# Designing a minibinder against chorismate mutase

The target is chorismate mutase from Streptomyces.

Target sequence: MNTTATTVAPTTPAAPATAVTTGAAGAAGAARTAPDAPDGGPKTVIAAERARIDALDARIIALVRDRMEVSEAIQRVRIESGGRRVHLAREMEILDHYSRELGGAGRDLAMTLLRLCRGH

Starting binder: SKEEEKLKKQAKTLKLQILLAKDLKEQIDEEGLSDDAEESYKEMVKEIKDYAKKIGGKGMEILKEHFN

The predicted pose of the binder on its target:
């Protein structure tokens, strides 16, 4: 009786979902024969990876814009309550965090992010 | 020695703080941020100078060298 969560409905045994987990293993087989393109050389591989980079960059840009909005909201509250827009200790924390995760280049990235997030 | 390593880390931190302050000042000058950004800059500089004094002679030397 208590197992009437039957409305779960996505029925097809989790197998389909499970198939999802291992699809990578079979992917080559699936694409194997469909259309036999004469390509597949280095040029094709590079183009595919560049498309992945473009998608990643779009996500990164969206996250940066989101960070700018959050930072603006925080700055607005601080100014309205008599505080300062920018705090040394907080910015140092952020630089340290990025540096720990991504090294010196990560610190440089954080400097740019901070600049973007202070003035907009 | 441990004392030398501590001083090197403090110097590196101070230089980074100065870089941050310069970046903020540059942004204010280039983008014309409001007076509240200038107040933030002034407070940041005060904190940096206080830290340099805490470090001692090396800190004051770094201030003069990098924070003309």
């Amino acid at each position: 009786m208590n197992t009437t969560a039957t409305t779960v409905a996505p029925t097809t045994p989790a197998a389909p979902a499970t198939a999802v987990t291992t699809g990578a293993a079979g992917a080559a087989g699936a694409a194997r024969t469909a259309p036999d393109a004469p390509d597949g050389g280095p040029k094709t591989v590079i183009a595919a990876e560049r498309a992945r980079i473009d998608a990643l960059d779009a996500r990164i840009i969206a996250l940066v814009r989101d960070r700018m909005e959050v930072s603006e909201a925080i700055q607005r509250v601080r100014i309205e309550s008599g505080g300062r827009r920018v705090h040394l200790a907080r910015e140092m924390e952020i630089l340290d965090h990025y540096s720990r995760e991504l090294g010196g280049a990560g610190r440089d990235l954080a400097m740019t992010l901070l600049r973007l997030c202070r003035g907009h | 020695s441990k004392e030398e390593e501590k001083l090197k880390k403090q110097a590196k931190t101070l230089k980074l703080q100065i870089l941050l302050a310069k970046d903020l000042k540059e942004q204010i000058d280039e983008e014309g941020l409001s007076d509240d950004a200038e107040e933030s800059y002034k407070e940041m500089v005060k904190e940096i100078k206080d830290y340099a004094k805490k470090i001692g002679g090396k800190g004051m030397e770094i201030l003069k060298e990098h924070f003309n």

All structures and binding outcomes here are computed predictions, not measurements.

## The two binder helices

What happens on mutating the binder's glutamate 47 to asparagine?

Prediction: Binding is reduced, so the starting design stays. Glu47, on the second helix, rests against the target's Leu88, which the shorter asparagine hardly reaches.

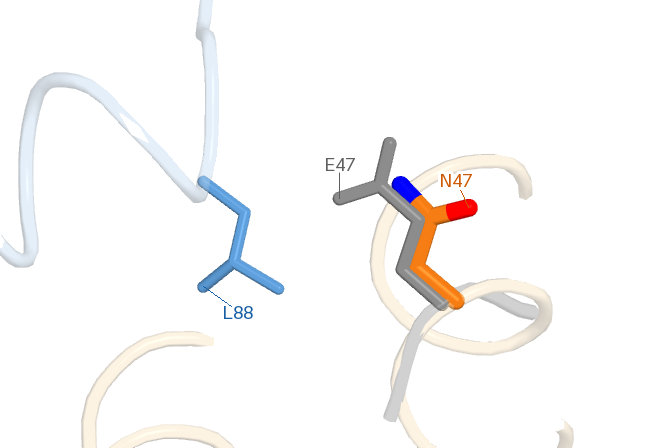
Glutamate 47 to asparagine beside target Leu88, with the old side chain gray, the new one orange and the target blue. Only one of the repeated predictions is pictured each time, with dashes for its possible hydrogen bonds; the discussion ignores those that don't recur across predictions.

What about combining aspartate 23 to proline, glutamate 26 to glycine and glutamate 47 to alanine?

Prediction: The set is highly deleterious and is dropped. On the first helix, Asp23 and Glu26 originally form salt bridges with target Arg115, and Asp23 also with Arg118. The mutant cannot be placed reliably on the target. Lost charges and a destabilized helix are both plausible causes.

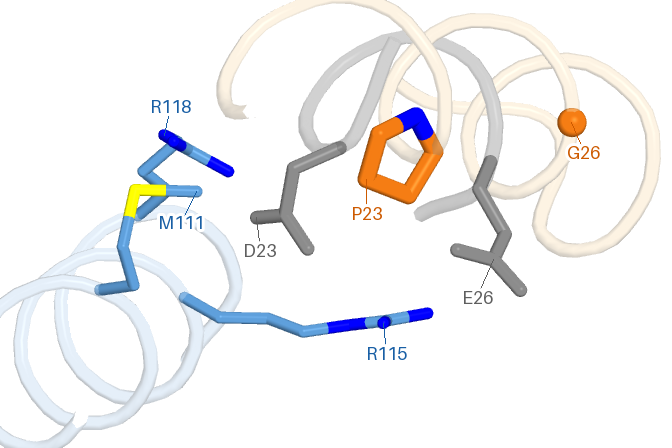
Aspartate 23 to proline and glutamate 26 to glycine, overlaid on the earlier pose near target Met111, Arg115 and Arg118.

## Binder position 37 and the nearby loop

How does alanine 37 to tryptophan fare?

Prediction: It is beneficial and is kept. Alanine, on the second helix, only grazes target Arg85, whereas tryptophan lies against Gln75, Arg85 and Arg118. Filling this space apparently outweighs losing a few contacts, including a hydrogen bond from binder Ser40 to the backbone of target Val86.

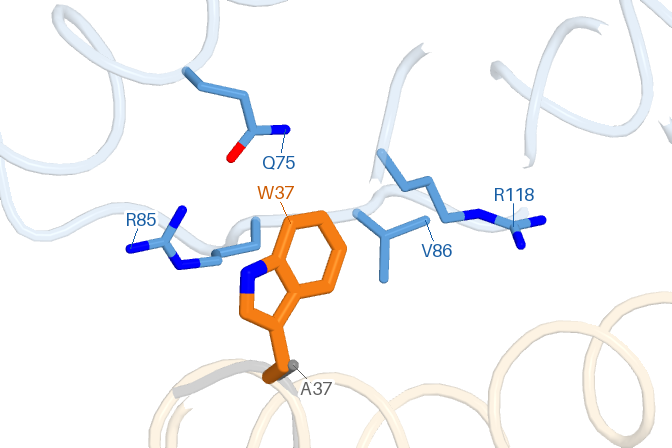
Alanine 37 to tryptophan near target Gln75, Arg85 and Arg118, with the old binder overlaid on the new pose.

And tryptophan 37 to tyrosine?

Prediction: Binding is improved, and tyrosine is carried forward. Its ring still meets both target arginines, and it adds hydrogen bonds to Gln75, Arg85 and the Arg118 backbone. Binder Ser40 regains its lost bond too. A smaller ring tipped with a hydroxyl seems to suit these polar surroundings.

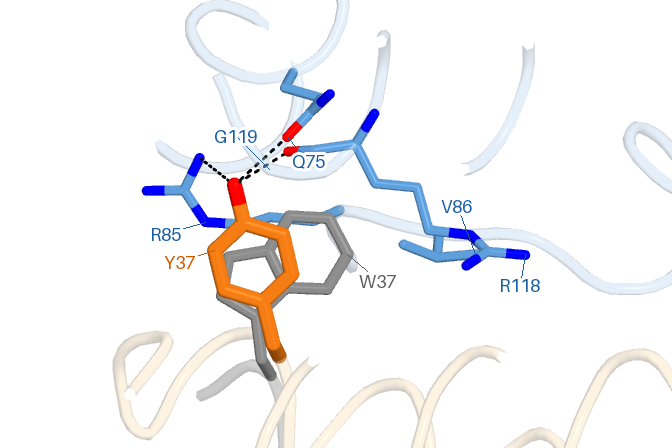
Tryptophan 37 to tyrosine among target Gln75, Arg85 and Arg118.

What does leucine 33 to serine do in the binder's loop?

Prediction: It is very damaging, so leucine stays. Leu33 only brushes target Gly119, and serine makes no lasting contact. That hardly explains the drop, though binder Tyr37 loses its bond to target Gln75, suggesting an indirect effect.

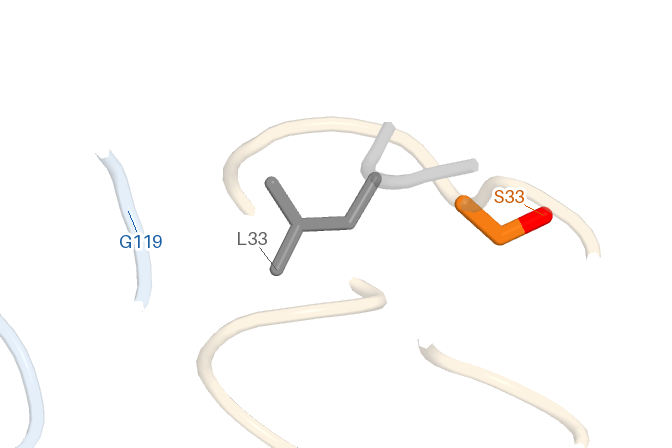
Leucine 33 to serine near target Gly119.

## Around the target's Val86 and Arg118

What follows from leucine 16 to asparagine, glutamate 31 to glutamine and methionine 44 to tyrosine together?

Prediction: This design comes out ahead and becomes the best so far. Like leucine, Asn16 touches target Met92, but it also reaches Leu95 and hydrogen bonds to Arg107. Gln31 meets target His120, where glutamate only skimmed Gly119. Tyr44 keeps methionine's contacts with target Val86 and Leu88, adding His87 and a hydrogen bond to Glu91. No single mutation can be given the credit.

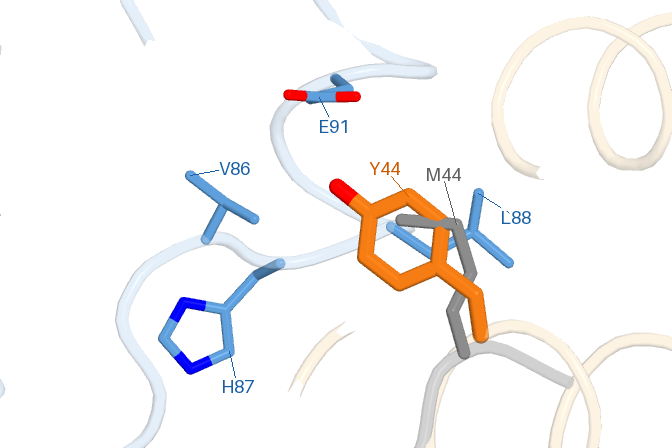
Methionine 44 to tyrosine beside target Val86, His87, Leu88 and Glu91.

How about leucine 24 to tyrosine, on the first helix?

Prediction: Binding is sharply reduced, and leucine stays. Tyrosine keeps leucine's contact with target Arg118 and adds Val86, but binder Gln27 stops packing against Arg118 and Ser40 loses a backbone bond. The ring may crowd its neighbors.

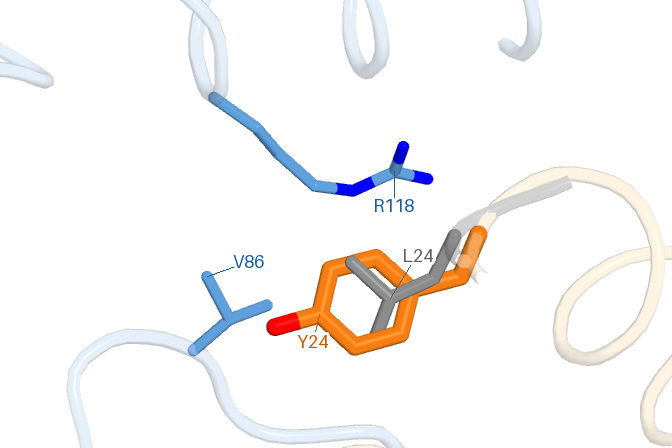
Leucine 24 to tyrosine near target Val86 and Arg118.

What is the effect of tyrosine 37 to alanine?

Prediction: It is very harmful and is discarded. Alanine retains none of tyrosine's contacts with target Gln75, Arg85 and Arg118, supporting the idea that the ring acts as an anchor.

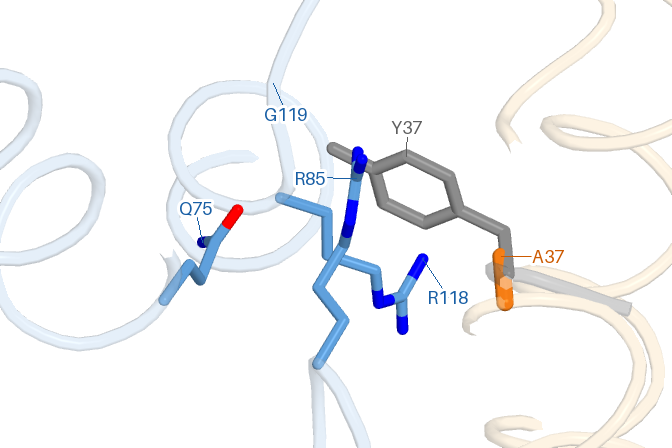
Tyrosine 37 to alanine near target Gln75, Arg85 and Arg118.

And tyrosine 37 to tryptophan?

Prediction: It comes out behind the best design so far, though by less than alanine. Tryptophan covers the same target residues plus Val86, but lacks tyrosine's hydrogen bonds, and binder Ser40 loses both of its bonds to the target backbone. Bulk seems to supply only part of the benefit.

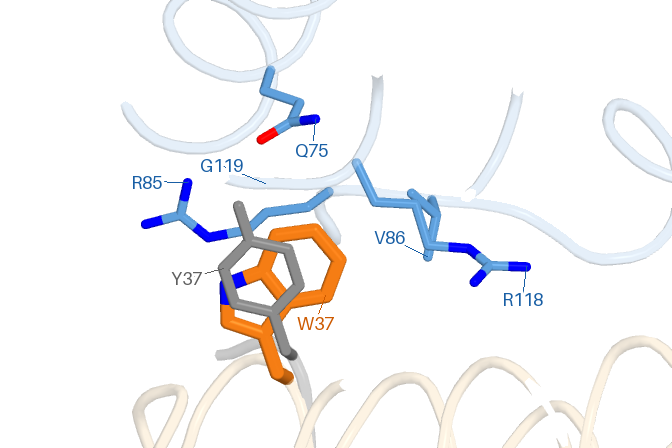
Tyrosine 37 to tryptophan among target Gln75, Arg85, Val86 and Arg118.

How does leucine 24 to methionine fare?

Prediction: It is strongly deleterious and is not kept. Leucine sits against target Arg118, while the methionine design has no dependable pose, so contacts cannot explain why such a mild swap costs so much.

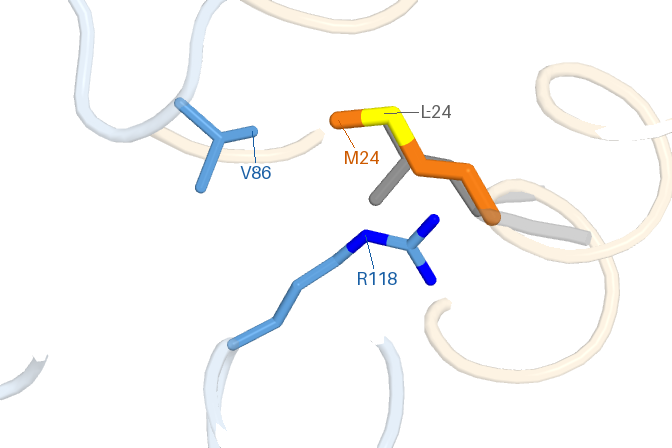
Leucine 24 to methionine, overlaid on the earlier pose near target Val86 and Arg118.

## The target's Leu88 and its arginines

What does glutamate 47 to isoleucine do?

Prediction: Binding is essentially unchanged, and glutamate is retained. Both side chains lean on target Leu88. Given the earlier asparagine result, reaching that leucine probably matters more than carrying a charge.

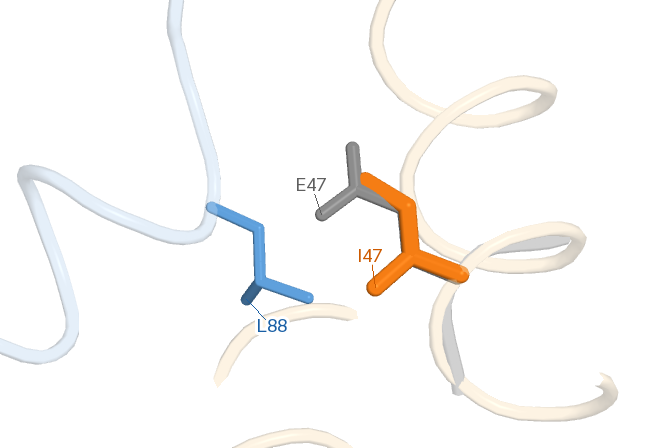
Glutamate 47 to isoleucine beside target Leu88.

What about aspartate 23 to lysine?

Prediction: Binding is greatly reduced, so aspartate stays. Asp23 pairs with target Arg115 and Arg118, which would likely repel a positively charged lysine. No trustworthy pose emerges for the mutant.

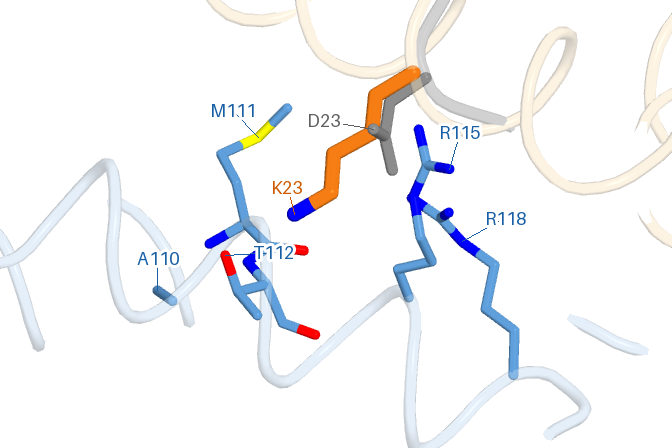
Aspartate 23 to lysine, overlaid on the earlier pose near target Met111, Arg115 and Arg118.

How do tyrosine 37 to tryptophan, serine 40 to aspartate and tyrosine 44 to methionine fare together?

Prediction: They are very damaging, and none is kept. The hydrogen bonds of both binder tyrosines disappear. Asp40 touches target Arg84 and still bonds to the Arg85 backbone, but gives up serine's hold on Val86. These losses may add up.

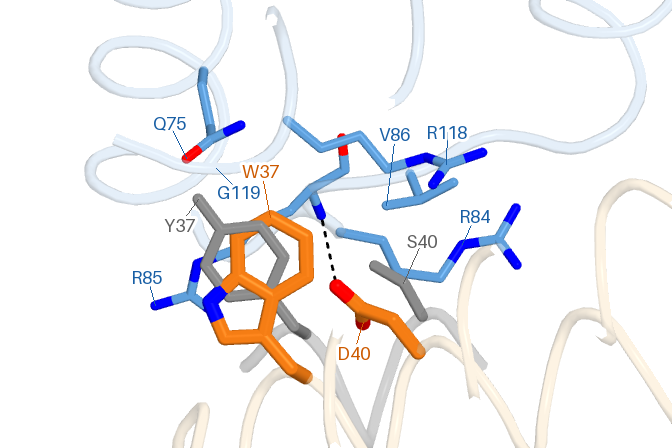
Tyrosine 37 to tryptophan and serine 40 to aspartate near target Gln75, Arg84, Arg85 and Val86.

What happens with glutamate 39 to asparagine?

Prediction: The design falls far behind and is set aside. Glu39 makes only glancing contact with target Arg84, and asparagine has no stable partner. The contacts do not account for this, although longer-range attraction to the arginines might.

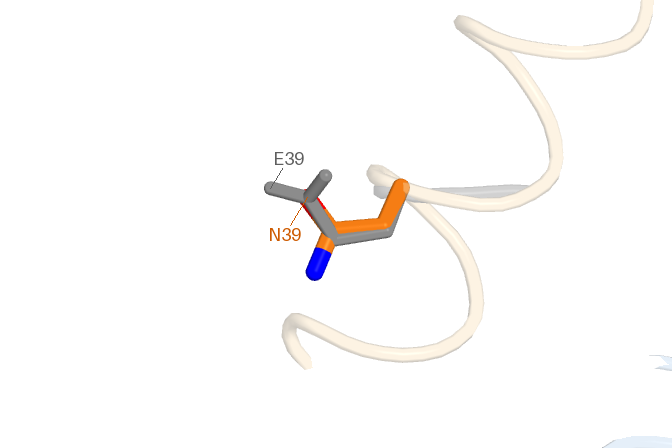
Glutamate 39 to asparagine, with the old binder overlaid on the new pose.

What about glutamate 26 to aspartate, glutamine 27 to glutamate and aspartate 36 to asparagine?

Prediction: The combination is very harmful and is dropped. The shorter Asp26 loses the salt bridge to target Arg115, and the uncharged Asn36 loses the one to Arg85. Glu27 gains a bridge to target Arg118 but forfeits glutamine's hydrogen bonds, including one to the Arg115 backbone. Where each charge sits appears to matter.

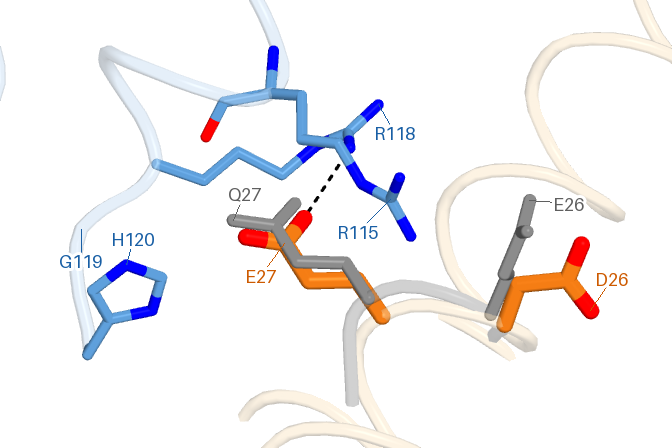
Glutamine 27 to glutamate and glutamate 26 to aspartate near target Arg115 and Arg118.

## The binder's first-helix leucines and loop

What is the effect of leucine 24 to valine?

Prediction: It is severely deleterious, so leucine remains. Valine is shorter and less suited to helices, so it may not reproduce leucine's fit against target Arg118, but the pose is too uncertain to tell.

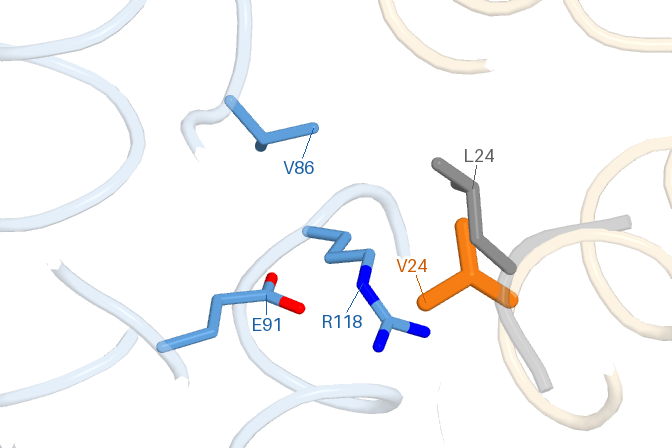
Leucine 24 to valine, overlaid on the earlier pose near target Val86, Glu91 and Arg118.

What follows from leucine 20 to glycine, tyrosine 37 to phenylalanine and glutamate 47 to arginine?

Prediction: Binding is greatly reduced, and the set is discarded. Leu20 nestles among target Leu88, Glu91, Met92, Leu95 and Met111, a largely hydrophobic patch that glycine cannot fill. The binder shifts, with Phe37 moving to target Val86 and Leu88, and Arg47 leaving Leu88 to graze Ala89. Any of the mutations could contribute.

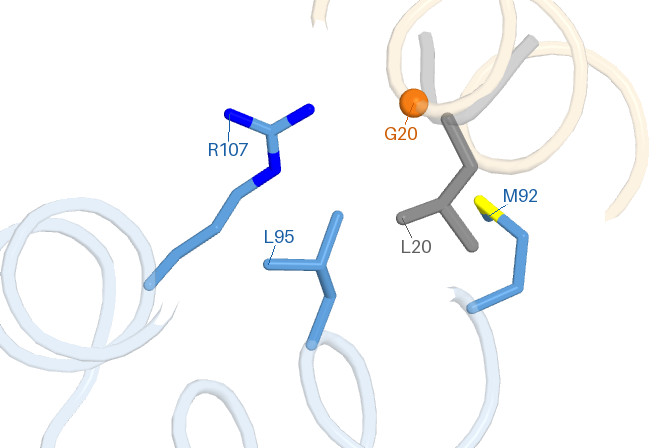
Leucine 20 to glycine near target Met92, Leu95 and Arg107, with the old binder overlaid on the new pose.

How does serine 34 to glutamate fare in the loop?

Prediction: It comes out far behind and is not kept. Ser34 scarcely meets target Arg85, and the mutant has no reliable placement, so the contacts leave the cause open.

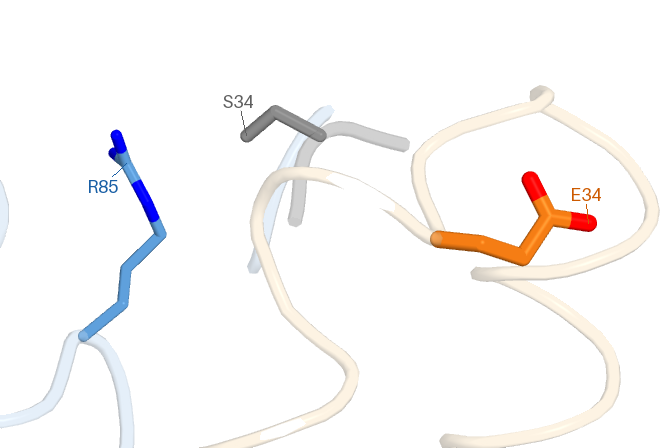
Serine 34 to glutamate, overlaid on the earlier pose near target Arg85.

## The whole interface

The best design overall carries leucine 16 to asparagine, glutamate 31 to glutamine, alanine 37 to tyrosine and methionine 44 to tyrosine. Its predicted binding is greatly improved over the start, and its interface is modelled with confidence.

Final binder: SKEEEKLKKQAKTLKNQILLAKDLKEQIDEQGLSDDYEESYKEYVKEIKDYAKKIGGKGMEILKEHFN

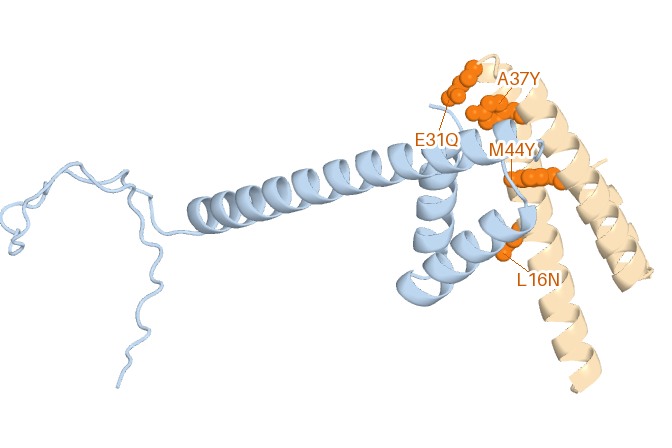
The final complex, with the target pale blue, the binder pale orange and the mutated side chains as orange spheres.

On the binder's first helix, the predictions favor acidic residues at 23, 26 and 30 and a hydrogen-bonding glutamine at 27, facing the target's Arg115 and Arg118. Binder Leu20 fills the hydrophobic patch, and leucine is preferred at 24 over every alternative tried.

On the second helix, they favor an aromatic ring at 37, preferably tyrosine with its hydrogen bonds. Binder Asp36 and the small, polar Ser40 hold the target loop at Arg85 and Val86, while position 47 should reach target Leu88. The binder's Asn16, Gln31 and Tyr44 are favored as a group.

The predictions argue against a positive charge at 23, proline or glycine along the first helix's binding face, and casual changes to binder Leu33, Ser34 or Glu39, which seem to matter despite making little contact with the target.